Engineer: The target is glycine cleavage system H protein from Tuberaceae: MASLLRSMLTRPVFKPTCAARAVVYRRNFTAGNYFLSKKYTEDHEWVLLSDPSKNIATIGITEYAQNALGEVVFVDLPEAETEFETGDVIGAVESVKSASDILSPVSGKVVESNQELSGTPKLINKSAEDDGWICKMEVNDPTQIETLMSKDAYDAYVKGGDH

The starting minibinder is: DEERKRNKKIYQKYRKKYQEEFRKYRILIIKKLEKKGESYEELNKMFYEFPYSVKSEKDIKRFLKFLKKLAKKL

In silico complex, binder last:
């Protein structure tokens, strides 16, 4: 049996561990500590550690950024195997109205770019934060992602100023 | 292959110098094509493949000249 004794954490009357472990203790489920979620930059990129076992992160532009750009007509995609440092220009997104450089949110090496964007640039308008991803990178230090803004922080940042 | 990589490196050396002019004519041509109800898919294909054919800055200037002529023709 017994591996419920992982829960050596309280038992009762039975042992104190029983009941307190049933707490499964909420600290283990605090939102900030256990959610794998997108992180955001002030330059309107998002990053998600989409394959943590291989340190692979997926990178794109935010819904706010695609909305500000308007209809996307061209995407300059990074080439696979290219290494970038945080802040390097990895590509660009162009609309008839304007263009925006894409800055690397992390240090790493490009594994692949979203080739669907070369044929269908409007995918960014339809699905910027999902199917409209720009590239995937093998990140040199995945803890770098943890320092970036949460969704709530990014939303506050955008709301607090025109960027 | 190695020639394509070499060409791409040459293009990247000049990318910043020409990117605004390329963007200008890319957008101008796209607008003209859309006004005629035509696709700009082939234009984008040219831009994606062009860096791999650059052997010198002269090739970049020729491509820009071609874009200017295309924009005028449309």
């Amino acid at each position: 049996m017994a591996s419920l004794l992982r829960s050596m954490l309280t038992r009762p009357v039975f042992k104190p561990t029983c009941a307190a472990r049933a707490v499964v203790y909420r600290r283990n489920f605090t939102a900030g500590n256990y959610f794998l979620s997108k992180k955001y930059t002030e330059d309107h990129e998002w990053v998600l550690l989409s394959d943590p076992s291989k340190n692979i992160a997926t990178i794109g532009i935010t819904e706010y950024a695609q909305n500000a750009l308007g209809e996307v007509v061209f995407v300059d995609l990074p080439e696979a195997e290219t290494e970038f440092e945080t802040g390097d220009v990895i590509g660009a997104v162009e609309s008839v109205k304007s263009a925006s450089d894409i800055l690397s949110p992390v240090s790493g090496k490009v594994v692949e770019s979203n080739q669907e964007l070369s044929g269908t640039p409007k995918l960014i308008n339809k699905s910027a934060e999902d199917d409209g991803w720009i590239c995937k990178m093998e990140v040199n230090d995945p803890t770098q992602i943890e320092t970036l803004m949460s969704k709530d922080a990014y939303d506050a940042y955008v709301k607090g100023g025109d960027h | 292959d190695e020639e394509r990589k070499r060409n791409k490196k040459i293009y990247q050396k000049y990318r910043k110098k020409y990117q605004e002019e390329f963007r200008k004519y890319r957008i101008l041509i796209i607008k003209k094509l859309e006004k005629k109800g035509e696709s700009y898919e082939e234009l984008n294909k040219m831009f994606y493949e062009f860096p791999y054919s650059v052997k010198s800055e002269k090739d970049i200037k020729r491509f820009l000249k071609f874009l200017k002529k295309l924009a005028k023709k449309l």

How does it sit?

Analyst: Two helices lie against the target's strands and loops. The binder's Arg26, Asn44, Phe47 and Tyr48 gather around the target's Phe74, while its Lys8, Arg15 and Arg26 pair with acidic side chains. All structures and binding effects here are computed and would need experiments to confirm them.

Engineer: The first round changes the binder's arginine 26 to aspartate, tyrosine 40 to phenylalanine and tyrosine 48 to tryptophan. What do they touch?

Analyst: On the target, Arg26 lies against Phe74 and salt-bridges Glu94, Tyr40 meets Val73, and Tyr48 contacts Phe74, Ser118 and the Val75 backbone. Predicted binding is much weaker, with no reliable pose. Aspartate could repel Glu94, though any of the mutations may contribute.

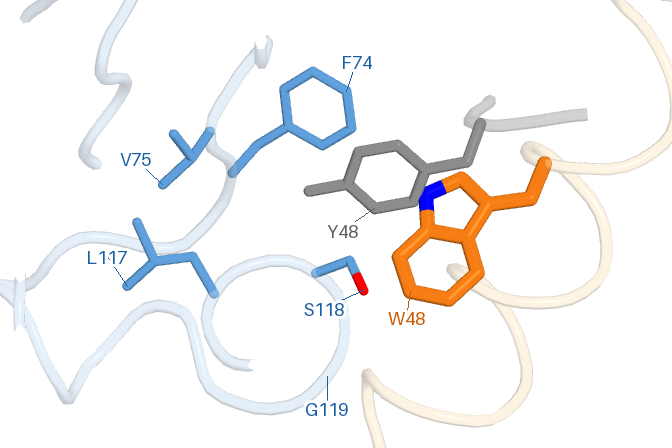
Tyrosine 48 to tryptophan, overlaid on the earlier pose near Phe74 and Ser118, with the old side chain gray, the new orange and target residues blue. These views use one predicted model apiece and draw its polar contacts as dashes; the text follows the consensus of the predictions, so the two can differ.

Engineer: What about isoleucine 30 to glutamate, in the first helix?

Analyst: Ile30 rests on the target's Val73. This is predicted to weaken binding greatly, leaving the placement uncertain. A charge probably suits that hydrophobic contact poorly.

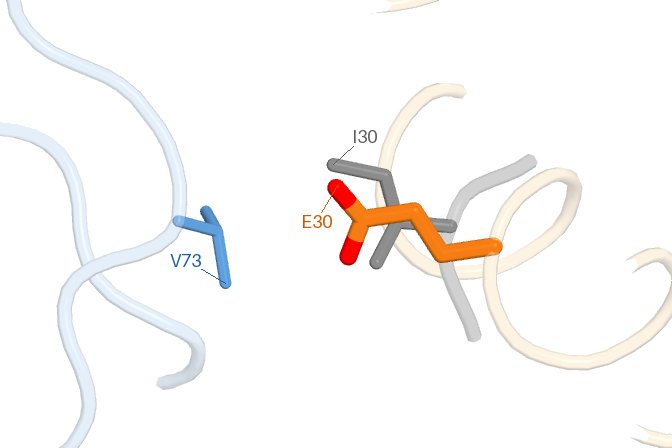
Isoleucine 30 to glutamate beside the target's Val73.

Engineer: And arginine 23 to tyrosine, arginine 26 to tyrosine and isoleucine 27 to leucine?

Analyst: Arg23 lies along the target's Glu94 and Ala99, Arg26 bridges to Glu94, and Ile27 touches Val96. The variant is expected to be a far weaker binder and has no dependable pose. Losing two positive charges near Glu94 is a plausible cause.

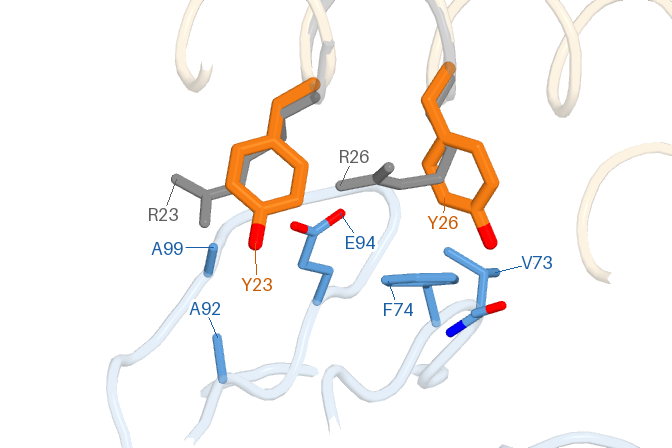
Arginines 23 and 26 to tyrosine, overlaid near the target's Phe74, Glu94 and Ala99.

Engineer: Next are isoleucine 30 to methionine, glutamate 34 to arginine and asparagine 44 to threonine.

Analyst: Ile30 covers the target's Val73, Glu34 sits near the like-charged Glu71, and Asn44 touches Phe74 and hydrogen-bonds to the Val73 backbone. Predicted binding is far weaker. The binder shifts: Met30 keeps Val73, and Arg34 and Tyr40 both engage Glu71, but Thr44 only grazes the target. The lost backbone bond may outweigh those gains.

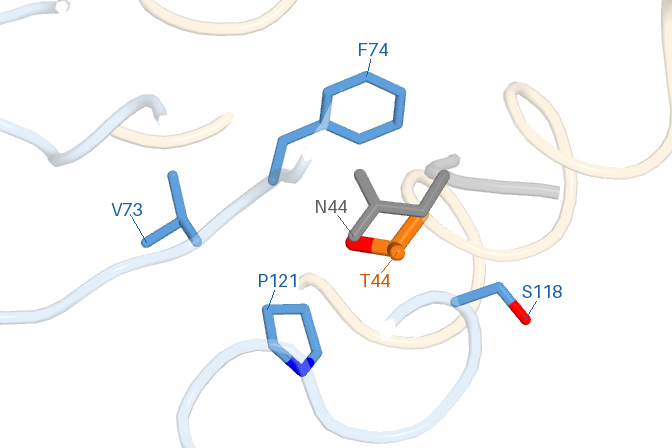
Asparagine 44 to threonine near the target's Val73, Phe74, Ser118 and Pro121.

Engineer: What does arginine 26 to isoleucine do alone?

Analyst: It replaces the residue spanning the target's Phe74 and Glu94, and is predicted to weaken binding sharply. No convincing pose emerges. Isoleucine offers hydrophobic surface, but presumably lacks the necessary reach and charge.

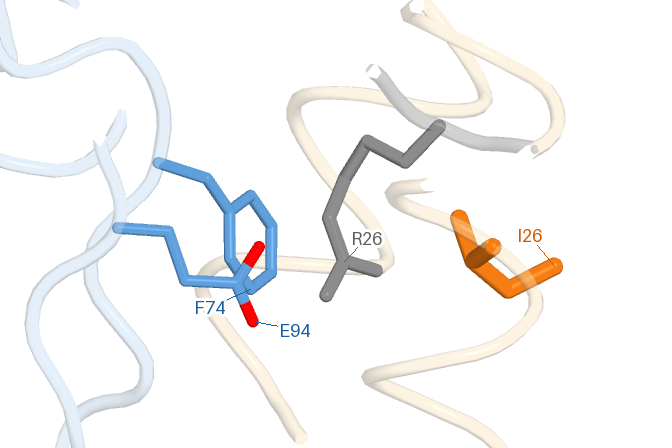
Arginine 26 to isoleucine, overlaid beside the target's Phe74 and Glu94.

Engineer: How about arginine 15 to methionine?

Analyst: Arg15 forms a salt bridge with the target's Asp76. The mutant is expected to be a much weaker binder. Met15 finds no lasting partner, although Tyr48 picks up the target's Leu77. Charge seems to matter more here than length.

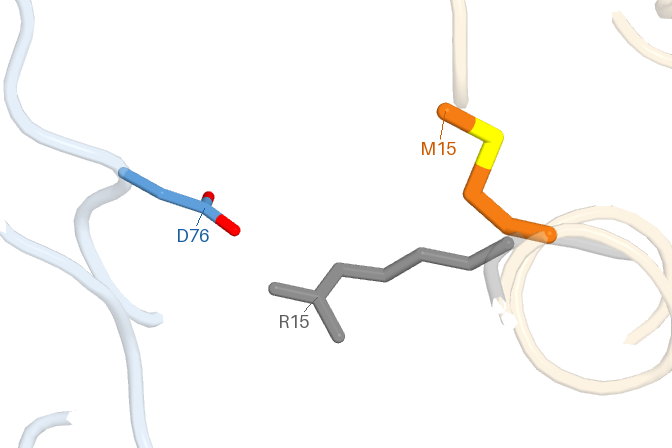
Arginine 15 to methionine near the target's Asp76.

Engineer: Suppose we change arginine 15 to tyrosine, tyrosine 40 to isoleucine and tyrosine 48 to leucine.

Analyst: Their target partners are, respectively, Asp76, Val73 and the patch around Phe74. Predicted binding is much weaker, and the pose is unresolved. Removing the charge at 15 could suffice, but the other mutations cloud that reading.

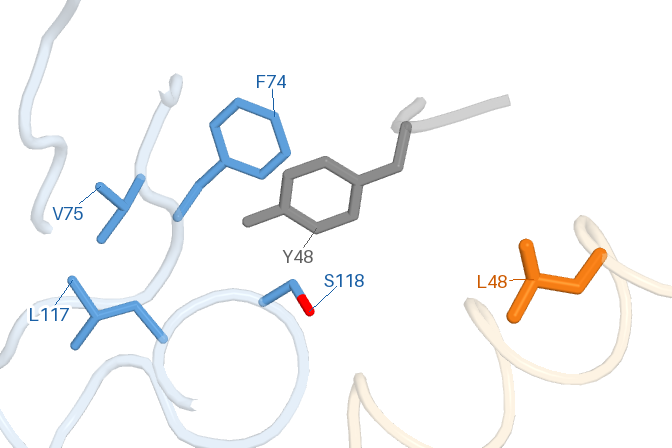
Tyrosine 48 to leucine, overlaid near the target's Phe74, Val75 and Ser118.

Engineer: And arginine 26 to serine, tyrosine 40 to valine and phenylalanine 47 to methionine?

Analyst: Arg26 and Phe47 both press on the target's Phe74, and Tyr40 on Val73. Together these are predicted to weaken binding severely, with no trustworthy placement. Smaller side chains may leave that hydrophobic patch poorly covered.

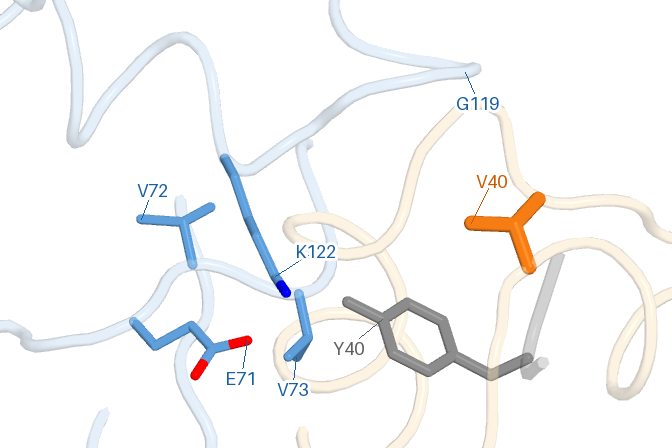
Tyrosine 40 to valine, overlaid near the target's Glu71, Val73 and Lys122.

Engineer: What happens with isoleucine 27 to tryptophan?

Analyst: Ile27 meets Val96 in a target loop. Predicted binding becomes far weaker, without a settled pose. The large ring probably cannot fit there.

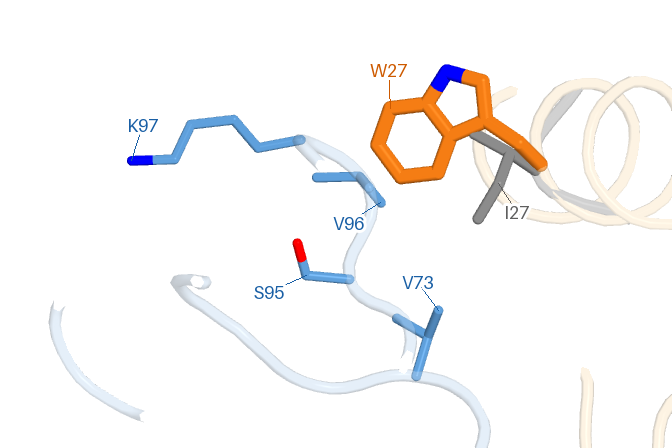
Isoleucine 27 to tryptophan, overlaid beside the target's Ser95, Val96 and Lys97.

Engineer: Then arginine 23 to lysine?

Analyst: Arg23 stretches across the target's Glu94 and Ala99. This is expected to be a much weaker binder. The pose moves, and Lys23 retains only Glu94. Since the charge is unchanged, arginine's broad, flat tip may be what counts.

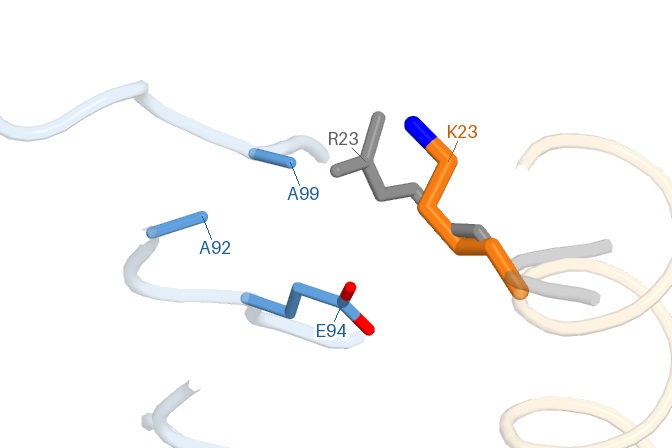
Arginine 23 to lysine near the target's Glu94 and Ala99.

Engineer: And arginine 23 to glycine?

Analyst: That removes the side chain touching Glu94 and Ala99, and is predicted to weaken binding greatly. No clear pose remains. Besides losing contacts, glycine may loosen the helix.

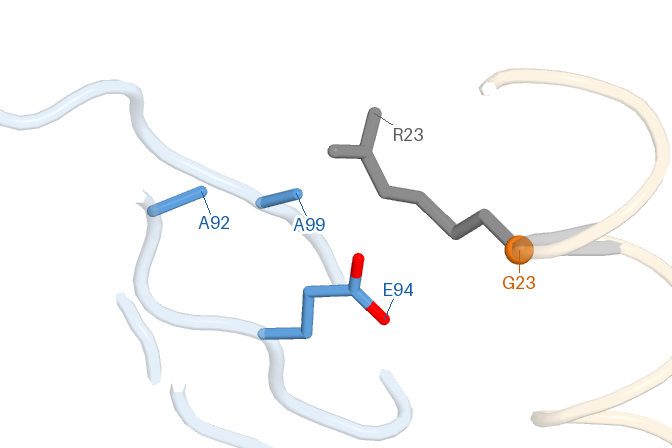
Arginine 23 to glycine, overlaid near the target's Glu94 and Ala99.

Engineer: What about isoleucine 27 to valine?

Analyst: This alters the contact with the target's Val96. Predicted binding is stronger, and the variant becomes the template. Val27 still touches Val96, Arg23 now hydrogen-bonds to that residue's backbone, and Lys16 pairs with the target's Asp101. Tyr48 adds packing against Val75, while Tyr40 leaves Val73. Trimming one carbon may let the helix settle closer.

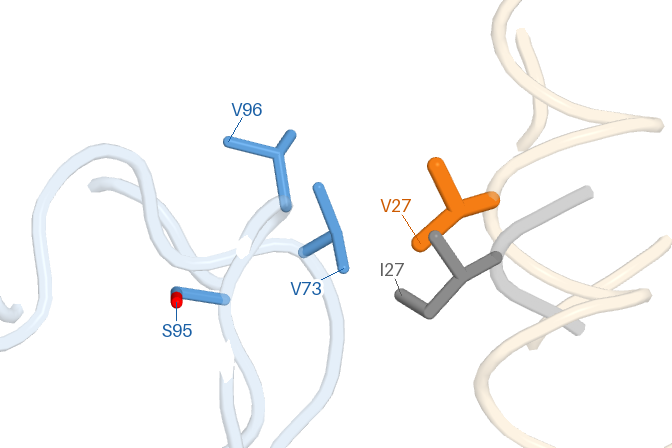
Isoleucine 27 to valine beside the target's Val73, Ser95 and Val96.

Engineer: On that template, take lysine 8 to arginine, phenylalanine 22 to isoleucine and tyrosine 48 to glutamine.

Analyst: Lys8 now just brushes the target's Glu79, Phe22 has no steady partner, and Tyr48 contacts Phe74, Val75, Leu77 and Ser118. The combination is expected to be a far weaker binder, with no credible pose. Tyr48 has the most contacts to lose, but Phe22 might support the binder's own fold, so the cause is unclear.

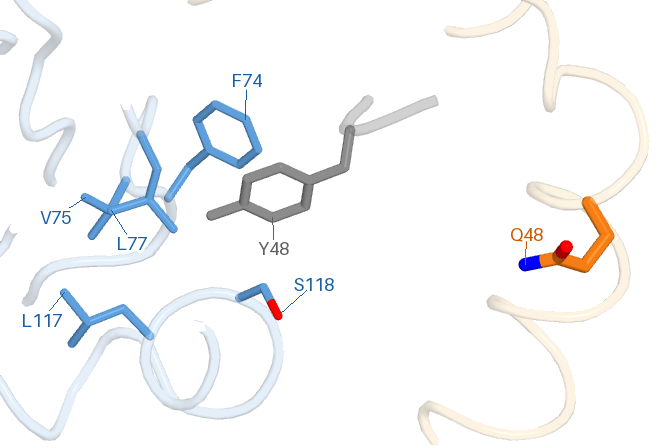
Tyrosine 48 to glutamine, overlaid near the target's Phe74, Val75 and Leu77.

Engineer: How does lysine 31 to phenylalanine fare?

Analyst: Lys31 has no persistent target contact in this template. The mutation is predicted to weaken binding. Phe31 makes none either, so the contacts offer no explanation.

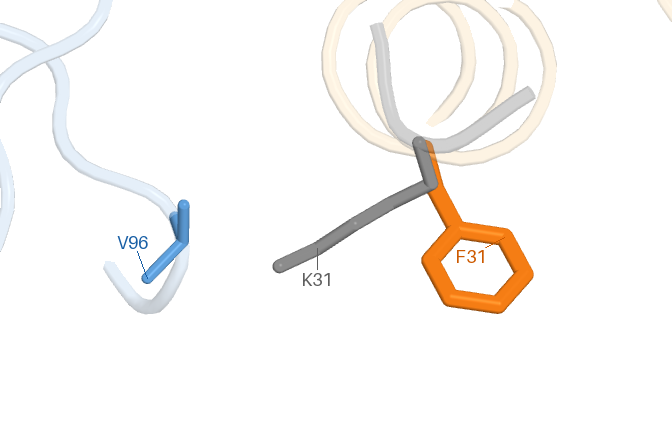
Lysine 31 to phenylalanine near the target's Val96.

Engineer: And arginine 26 to serine by itself?

Analyst: Arg26 still joins the target's Phe74 and Glu94. Predicted binding is much weaker, and the placement is indeterminate. Serine is probably too short for either partner, consistent with the other replacements here.

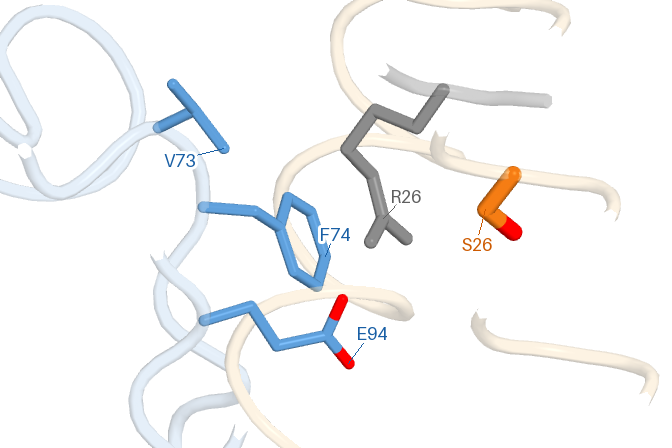
Arginine 26 to serine, overlaid near the target's Phe74 and Glu94.

Engineer: What does arginine 23 to lysine do alongside Val27?

Analyst: Here Arg23 touches the target's Glu94, Lys97 and Ser98 and bonds to the Val96 backbone. Lysine is predicted to weaken binding greatly. It reaches Glu94 and Ala99 but makes no backbone bond. Lys16 also loses Asp101, though Tyr40 regains Val73. Arginine's additional hydrogen-bond donors likely suit this loop.

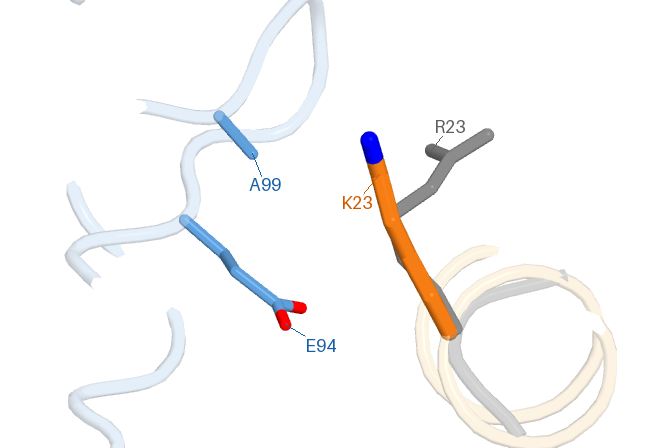
Arginine 23 to lysine near the target's Glu94 and Ala99, with the old binder overlaid on the new pose.

Engineer: Now lysine 5 to arginine, glutamate 41 to lysine and tyrosine 48 to glutamine?

Analyst: Lys5 has no steady contact, Glu41 skims the target's Gly119, and Tyr48 sits by Phe74, bonded to the Val75 backbone. This is expected to be a stronger binder, and becomes the template. Arg5 stays unengaged, Lys41 rests on Gly119, and Gln48 touches Leu77 and bonds to its backbone. Elsewhere, the binder's Arg4 pairs with Glu79, Lys31 pairs with Glu71, and Arg23 bonds to the Ser95 backbone. Added positive charge may suit this acidic surface, but no mutation can take sole credit. Gln48 also appeared in a variant with much weaker predicted binding, so context matters.

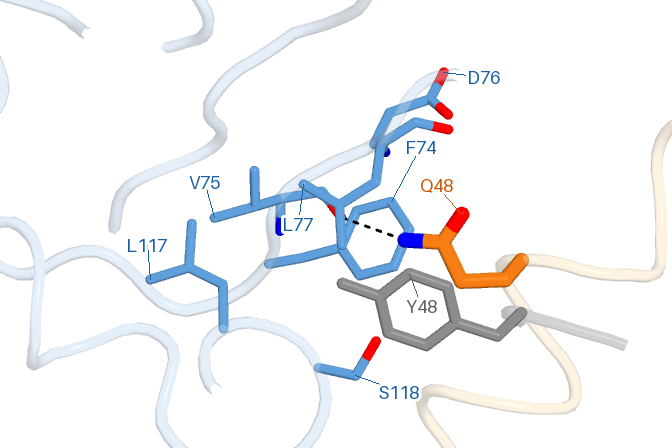
Tyrosine 48 to glutamine near the target's Phe74, Val75 and Leu77.

Engineer: What about arginine 4 to lysine?

Analyst: Arg4 holds that salt bridge to the target's Glu79. With lysine, predicted binding is weaker. Lys4 has no stable partner, and Arg23 loses Ala99 while Arg26 adds packing on Glu94. Arginine's longer reach probably sustains the bridge.

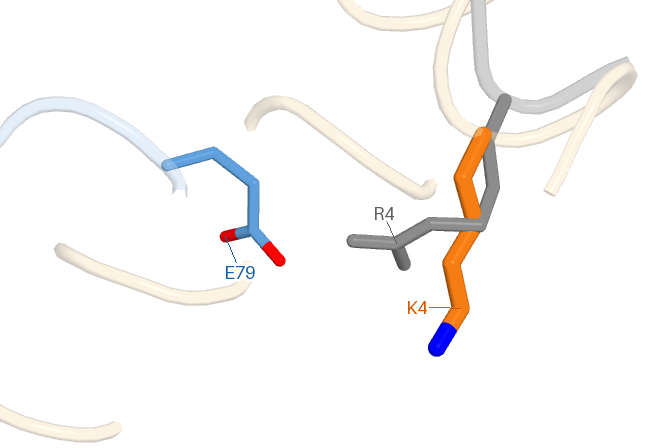
Arginine 4 to lysine near the target's Glu79.

Engineer: And glutamate 34 to glutamine, lysine 41 to glutamate and glutamine 48 to tyrosine?

Analyst: Glu34 lies near the target's Glu71 and pairs with Lys122, Lys41 touches Gly119, and Gln48 holds Leu77. These are predicted to weaken binding substantially. The binder shifts, Gln34 and Glu41 make only glancing contact, and Tyr48 returns to Phe74, Ser118 and the Val75 backbone. The bridges from Arg4 and Lys31 vanish too, suggesting these contacts depend on a shared pose.

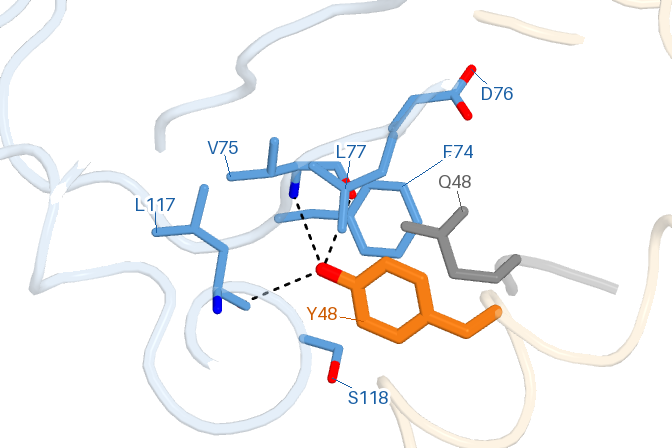
Glutamine 48 to tyrosine near the target's Phe74, Val75 and Leu77.

Engineer: Which design comes out best?

Analyst: The template carrying Arg5, Val27, Lys41 and Gln48. It has a confidently modelled interface and is expected to be a much stronger binder than the starting design.

Its sequence is: DEERRRNKKIYQKYRKKYQEEFRKYRVLIIKKLEKKGESYKELNKMFQEFPYSVKSEKDIKRFLKFLKKLAKKL

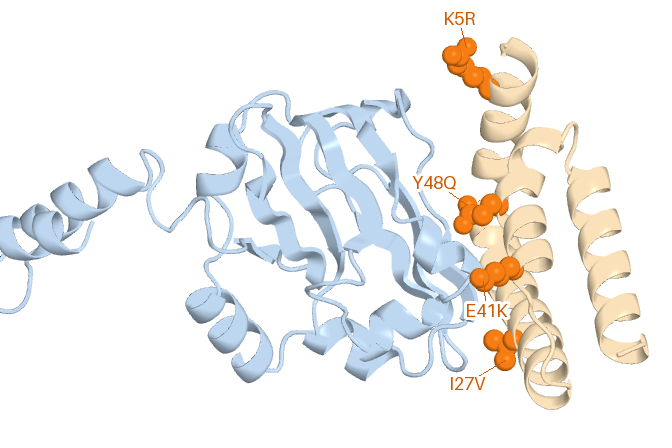
The final complex, with the target pale blue, the binder pale orange and the changed side chains as orange spheres.

Engineer: So what does this target want?

Analyst: The predictions favor hydrophobic cover ringed by positive charges. The binder's Arg26 spans Phe74 and Glu94, while Arg23 bonds to the backbone of Ser95 and Val96. Small, branched Val27 suits Val96, Ile30 covers Val73, and Asn44 and Phe47 flank Phe74. Around these, Arg4 reaches Glu79, Arg15 and Lys16 meet Asp101, and Lys31 pairs with Glu71. Lys41 and Gln48 are favored in combination with Arg5, without being tested individually.

They argue against replacing Arg23 or Arg26, swapping Arg4 for lysine, removing the charge at 15, or placing an acid at 30 or a bulky ring at 27 or 31.